Engineer: The residue that stands out at this site is a tyrosine in a proline-rich loop. The target is methyl-coenzyme M reductase subunit D from Euryarchaeota, possibly just one domain of it.

Target sequence: MTDAIYPQVRIVSARFLRPDTVEQLLNRLVQVGGIRRMSINGPSLPATVPYGPARGKPNPHPDRKAIRVGNQDVQLQVQVGTIILELEDESYIPAIGEAVDEVFAEKDFSCTVQQGRYMKTRPSMSDYARYGPDADREILGIVDPRRKDGPVIIQGTK

Starting minibinder: GLQKYYKEFVKEAKEAKSEKEINELARYYILFYGFTEEDFDELNEEMKKNGLPPLKPKENFLPDQ

A model of the two together, with the target as the first chain:
């Protein structure tokens, strides 16, 4: 646990967020600034129905849609329940908390915001054994935080 | 009717390899077939009859209202 030099926070919603709520929240978070990476996490929304009488048909669920976050288009592939942020420093945490509170103020369900270590920051030994030392860091969820087009947005570690 | 969906759920749950797969199955039945908490209560009686662990929807199984 010695490789994280940037603080991280985890936003955990009591319910899965609709795409419009995800879009609102992520844009509010980007406006705070200081975000190096964002990970949006939750159960998969696959392209086709995997079970039951509609198995094999295209997934009609409205949560499989594209949202706009800053200057990035993000095709949602998960039901978003958890958002993890890697920040430039701890000074951004109060404003992150305020942004979350504002978005959740009108909701009839809660969220929590916790500081901790949630995102991988370096390839593990398993990653090196599986993918080699030159593995694409974005595939591993380890990204260059100096992108000029905004924070890297990663989906789904589940 | 509804009982058709419960039996199909149990059939697929018996073939699941883990509790994680059963929970994923439950999530998809909520998403695609509109299962509610009441449906899970009735489904859990059918699950018990088939020797399967009961399910309780977690808050993050249910969509944002």
């Amino acid at each position: 646990m010695t490789d994280a030099i940037y603080p991280q926070v985890r936003i955990v919603s009591a319910r899965f967020l609709r795409p419009d709520t995800v879009e609102q929240l992520l844009n509010r978070l980007v406006q705070v600034g200081g975000i190096r990476r964002m990970s949006i996490n939750g159960p998969s929304l696959p392209a086709t129905v995997p079970y039951g009488p509609a198995r094999g048909k295209p997934n009609p669920h409205p949560d499989r849609k594209a949202i706009r976050v800053g200057n990035q288009d993000v095709q949602l592939q998960v039901q978003v329940g958890t958002i993890i942020l890697e920040l430039e420093d701890e000074s951004y945490i109060p404003a992150i908390g305020e942004a979350v509170d504002e978005v959740f103020a009108e909701k009839d369900f809660s969220c929590t915001v916790q500081q901790g270590r949630y995102m991988k920051t370096r390839p593990s030994m398993s990653d090196y054994a599986r993918y080699g030392p030159d593995a694409d860091r974005e595939i591993l969820g380890i990204v260059d935080p100096r992108r000029k087009d905004g924070p890297v947005i990663i989906q789904g570690t589940k | 009717g509804l009982q058709k969906y419960y039996k199909e759920f149990v059939k697929e749950a018996k073939e699941a390899k883990s509790e994680k797969e059963i929970n994923e199955l439950a999530r998809y039945y909520i998403l695609f077939y509109g299962f509610t908490e009441e449906d899970f209560d009735e489904l859990n009686e059918e699950m018990k009859k088939n020797g399967l662990p009961p399910l309780k929807p977690k808050e993050n199984f249910l969509p944002d209202q």

Analyst: That is the target's Y51. Every structure and effect here is computed, taken from predictions of the interface rather than from measurement.

Engineer: Do the binder substitutions Y28F and D64E reduce its hold on the target?

Analyst: No, the predicted hold becomes firmer, and this becomes the working design. The start has no reliable placement. Now F28, in helix 2, rests against target P46, P50 and Y51. E64, in the binder's tail, hydrogen-bonds to target F16, R18 and T21, touches F109 and forms a salt bridge with K107. Losing a hydroxyl and lengthening an acid could both help.

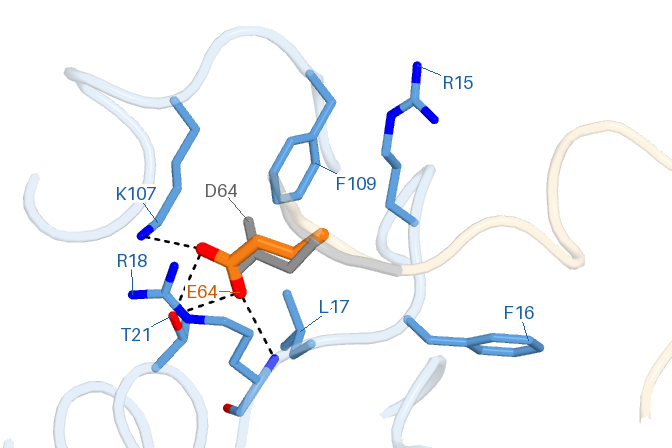
D64E near target F16, R18, T21 and K107, with the old side chain gray, the new one orange and target residues blue. These views use one predicted model apiece and draw its polar contacts as dashes; a bond that most other predictions lack is treated as absent in the text.

Engineer: Is the interaction likely to be reinforced by R27K, F28Q and L62Q?

Analyst: No, likely badly undermined, with no dependable pose left. Binder R27 normally hydrogen-bonds to target Q79 and the S44 backbone, which shorter lysine may not manage. The glutamines also put polar groups where F28 meets the target's prolines and L62 meets its R15. Any of these could be responsible.

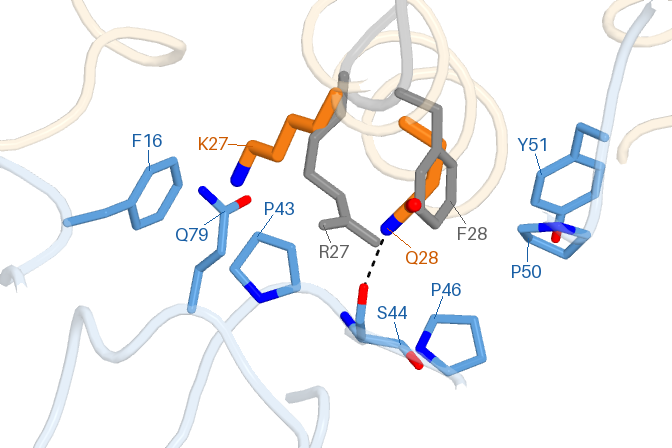
F28Q and R27K near target S44, P46, P50, Y51 and Q79.

Engineer: Do E12M and R27M weaken or strengthen the grip?

Analyst: They weaken it sharply in the prediction, leaving the placement uncertain. E12, in helix 1, lies against target Y51 and hydrogen-bonds to the G52 backbone. Methionine is a poor substitute for the polar tip of either E12 or R27.

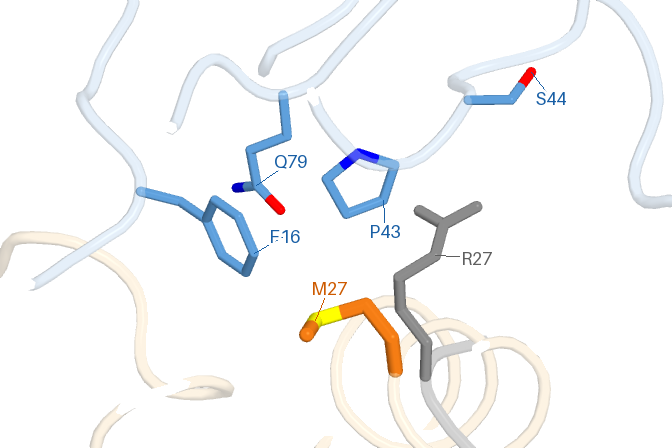
R27M near target F16, P43, S44 and Q79.

Engineer: Do E12P, L31M and L62F loosen the hold?

Analyst: Yes, the predicted hold is greatly reduced, and no clear pose emerges. Proline removes E12's carboxylate and may distort helix 1. L31's fit against target L45, H61 and Q79 and L62's against R15 are also at stake, so the cause stays open.

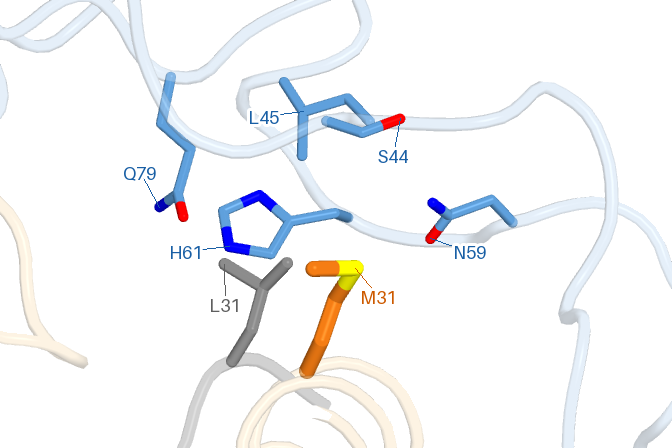
L31M near target L45, H61 and Q79.

Engineer: Is E8Y likely to reinforce the interaction?

Analyst: Yes, likely reinforced, and it joins the working design. In helix 1, E8 only grazes target G52 and P53, whereas Y8 settles against P53. An aromatic face probably suits the proline ring better than a charge does.

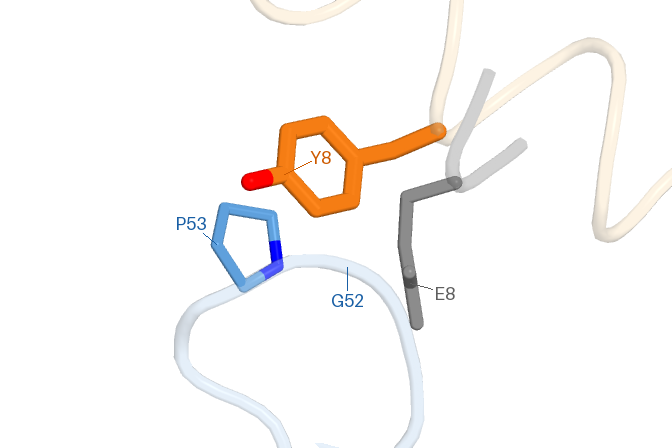
E8Y beside target G52 and P53.

Engineer: Is the grip weaker or stronger with R27M, F61G and E64S?

Analyst: Far weaker, as modelled, with no trustworthy pose. Binder F61 only brushes target F16, but glycine may loosen the tail. Serine cannot reproduce E64's salt bridges to target R18 and K107, and R27's hydrogen-bonding group is gone too.

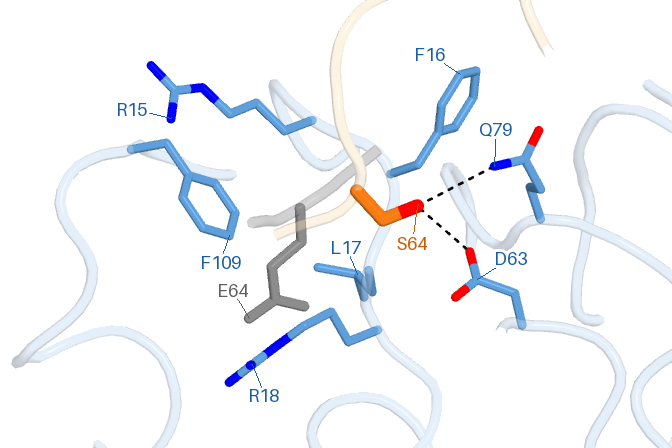
E64S near target F16, R18 and F109.

Engineer: Does F61I alone reduce the hold?

Analyst: No, the computed hold is firmer, so I61 is kept. It nestles against target R15 and F16, while binder L62 gives up its R15 contact. A compact, branched side chain seems to fit this stretch better than the ring.

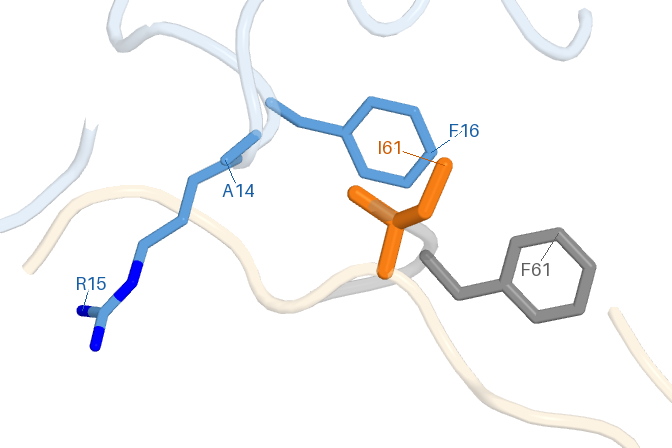
F61I beside target A14, R15 and F16.

Engineer: Would L25I and L31I reinforce the interaction?

Analyst: No, they likely undermine it. Both sit in helix 2. Position 25 still touches target Y51, while position 31 stays in light contact with target H61 and Q79 and trades L45 for P43. Such small shifts explain little.

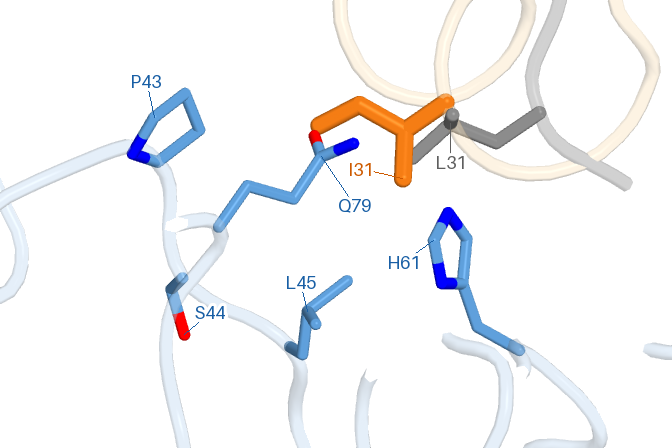
L31I near target P43, L45, H61 and Q79.

Engineer: Does G34E weaken or strengthen the grip?

Analyst: It is predicted to weaken it. Neither residue, in the loop after helix 2, touches the target consistently. Binder I61 loses target R15 and F16, while binder L62 and R27 respectively pick them up, suggesting an indirect effect.

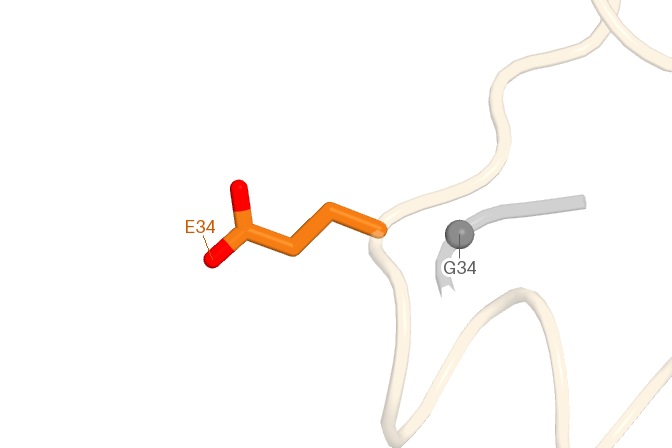
G34E, with no target residue close enough to draw.

Engineer: Do L31M and F32L reduce the hold?

Analyst: Yes, the modelled hold is greatly reduced. M31 sits more snugly against target L45, H61 and Q79. But binder F32 spans target V49, P50, N59 and P60, and leucine keeps only V49. That lost coverage is a plausible cause, though it isn't isolated.

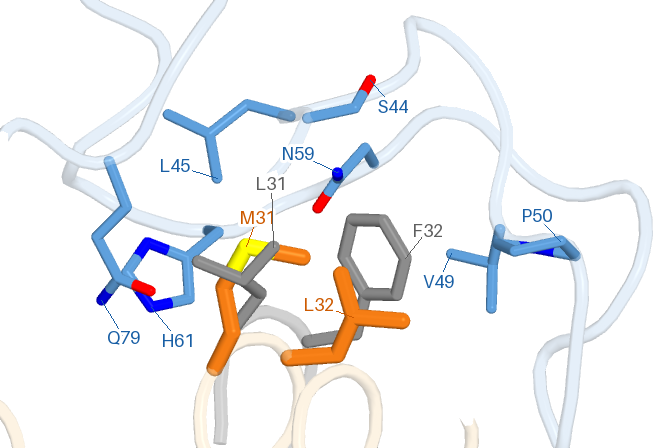
F32L and L31M near target L45, V49, P50 and H61, with the old binder laid onto the new pose.

Engineer: Is the interaction likely to be reinforced by going back with F28Y?

Analyst: No, likely severely undermined. The ring still meets target P46, P50 and Y51, but binder F32 loses target P60. The hydroxyl may be awkward to bury here, which suggests that removing it mattered in the first variant.

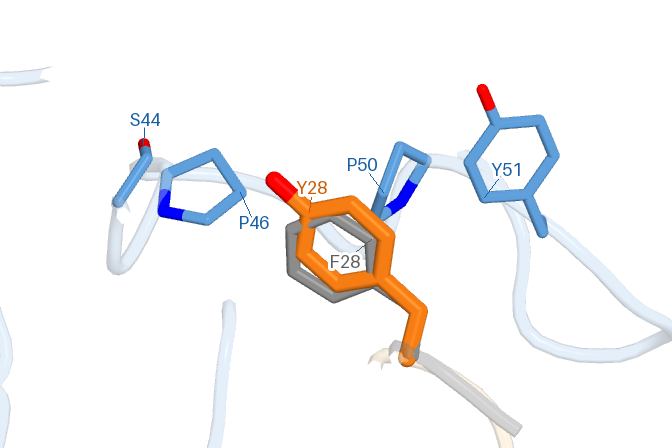
F28Y beside target P46, P50 and Y51.

Engineer: Does L25R weaken or strengthen the grip?

Analyst: It weakens the predicted grip greatly, and the binder finds no settled position. L25 offers target Y51 a nonpolar surface, which a long, charged arginine probably disrupts.

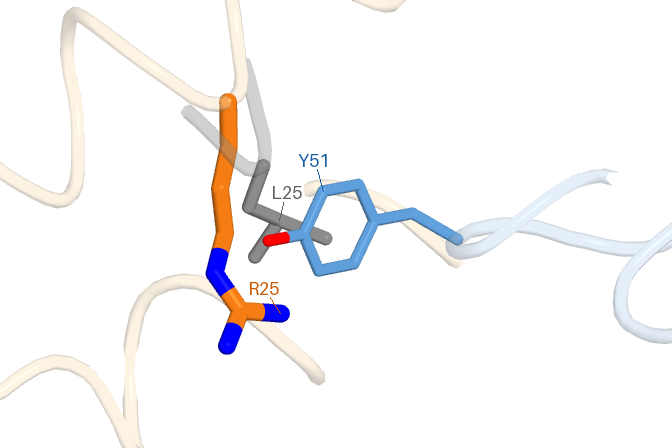
L25R beside target Y51.

Engineer: Is the hold reduced by L62W?

Analyst: Yes, it is predicted to be. The backbone hydrogen bond to target F16 survives, but binder I61 loses target R15 and binder F32 loses P60. Binder R27 and L31 gain some contact, apparently too little to offset accommodating the bulky ring.

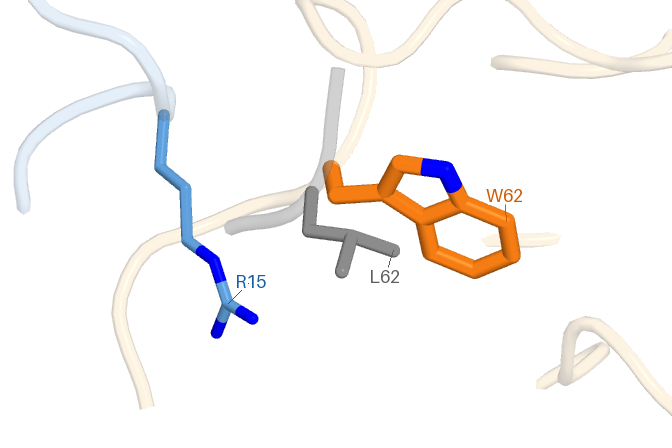
L62W near target R15.

Engineer: Are K11Q, L25I and G34E together likely to reinforce the interaction?

Analyst: Yes, likely reinforced, and all three enter the working design. I25 stays against target Y51, positions 11 and 34 make no lasting target contact, and binder E21 gains a hydrogen bond to Y51. No single substitution earns the credit. G34E fared worse alone, as did L25I paired with L31I, so context evidently matters.

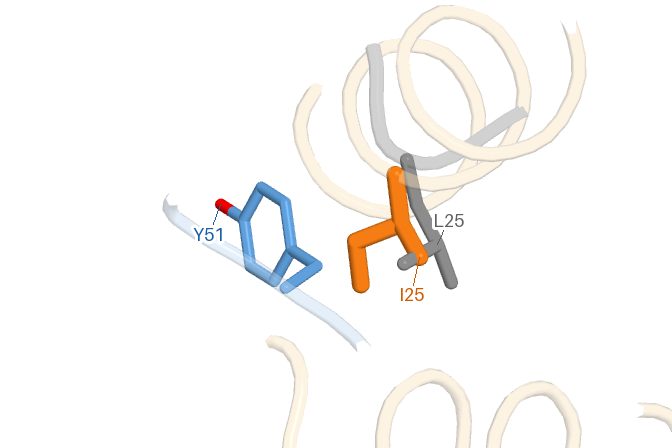
L25I beside target Y51.

Engineer: Do L31I, N44A and K48R weaken or strengthen the grip?

Analyst: They weaken it in the prediction. Position 31 touches target H61 either way, and positions 44 and 48, in helix 3, stay clear of the target. The contacts don't explain the loss.

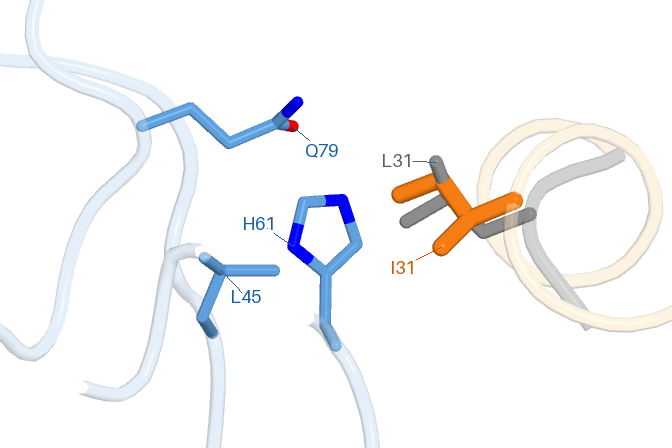
L31I near target L45, H61 and Q79.

Engineer: Does F32Q reduce the hold?

Analyst: Yes, the computed hold falls steeply. Glutamine hydrogen-bonds to target N59 and touches H61, but gives up the ring's contact with V49 and P60. Despite small gains nearby, binder E21 and R27 lose their hydrogen bonds to the target. The broad nonpolar ring seems to help seat the whole helix.

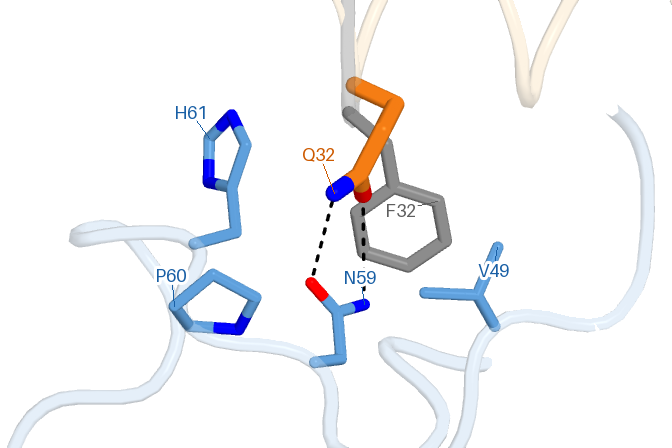
F32Q near target V49, N59, P60 and H61, with the old binder laid onto the new pose.

Engineer: Is I30V likely to reinforce the interaction?

Analyst: No, likely heavily undermined. Neither side chain in this helix 2 position engages the target steadily, so the contacts give no reason. Perhaps the extra carbon supports the binder's own fold.

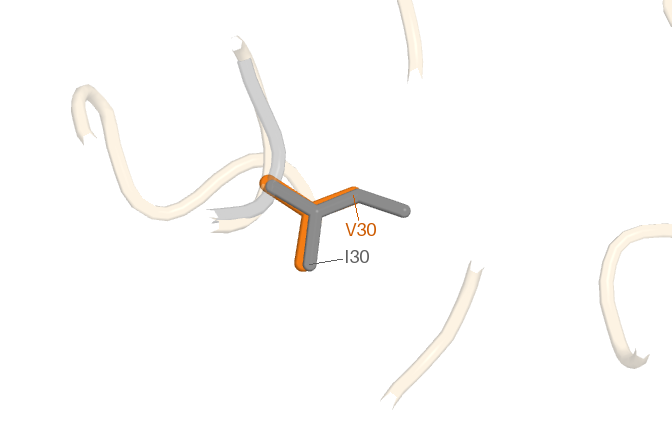
I30V, with the old binder laid onto the new pose and no target residue close enough to draw.

Engineer: Do E37Q and D41N weaken or strengthen the grip?

Analyst: They weaken the modelled grip greatly, although both lie in helix 3, off the interface. Binder Y8, F28 and Y29 gain contacts with the target loop, but binder E21 loses target Y51, and binder R27 loses P43 and S44. Removing the negative charges may alter the fold or the attraction to the target's basic residues.

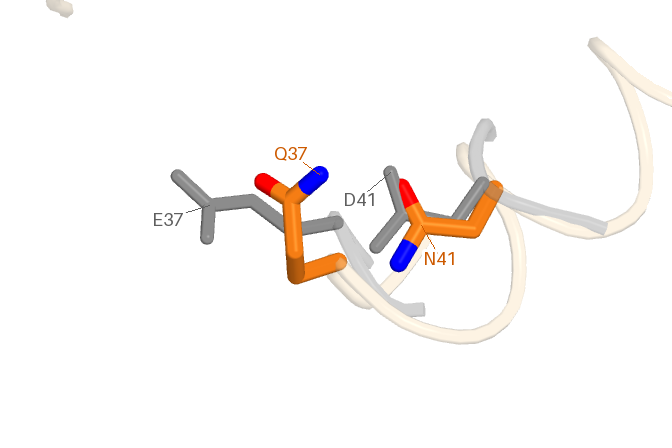
E37Q and D41N, with no target residue close enough to draw.

Engineer: Does L31I by itself reduce the hold?

Analyst: Yes, the predicted hold is greatly reduced. Its contact moves from target H61 to Q79. Binder F28 gains target V49, but binder E21 and R27 lose their hydrogen bonds to the target. Branching near the backbone may shift helix 2. Every variant with I31 fares worse, though the contacts don't explain why the loss is milder alongside N44A and K48R.

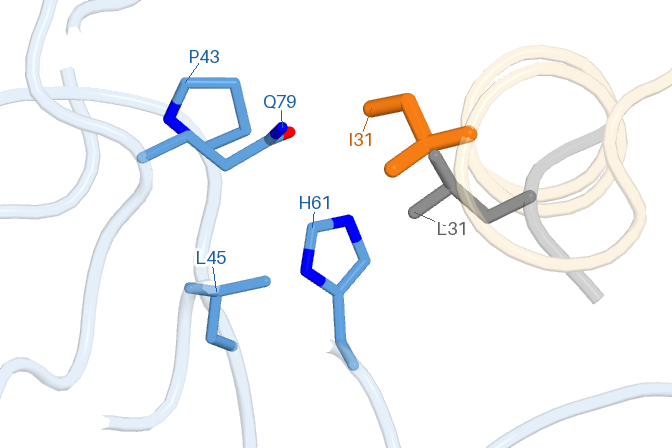
L31I near target P43, L45, H61 and Q79.

Engineer: Which design comes out best overall?

Analyst: The working design carrying E8Y, K11Q, L25I, Y28F, G34E, F61I and D64E. It is predicted to bind far better than the start, with a confidently modelled interface.

Its sequence: GLQKYYKYFVQEAKEAKSEKEINEIARFYILFYEFTEEDFDELNEEMKKNGLPPLKPKENILPEQ

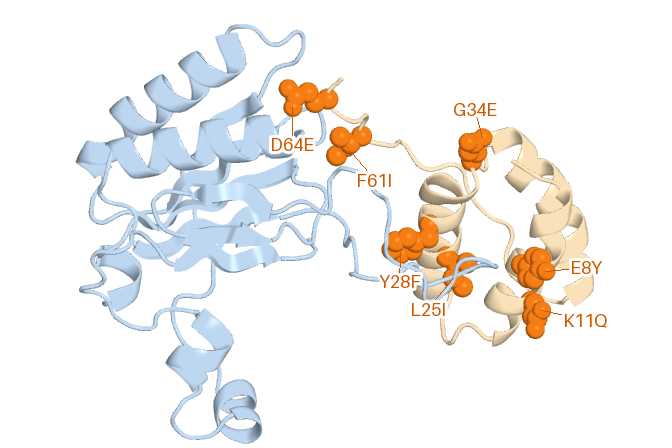
The whole final complex, with the target pale blue, the binder pale orange and side chains that differ from the start as orange spheres.

Engineer: So what does this target want from a binder?

Analyst: The predictions favor aromatic and nonpolar cover for its proline-rich loop. Binder Y5 and Y8 meet target P53, binder I25, F28 and Y29 surround Y51, and binder F32 covers V49, N59 and P60. Leucine is favored at binder position 31, beside target H61. Hydrogen bonds complete this patch: binder E12, E21 and Y33 reach the loop, while binder R27 reaches target S44 and Q79.

At the second patch, they favor a tail with compact hydrophobic residues at 61 and 62, lying along target R15 and F16, and glutamate at 64 to reach target R18, T21 and K107. Several of these preferences rest only on contacts or combined substitutions.

The predictions argue against arginine at binder position 25, a hydroxyl or amide at 28, isoleucine at 31, a smaller or polar residue at 32, and tryptophan at 62. They also favor keeping I30 and the E37 and D41 pair, even though these make no steady contact with the target.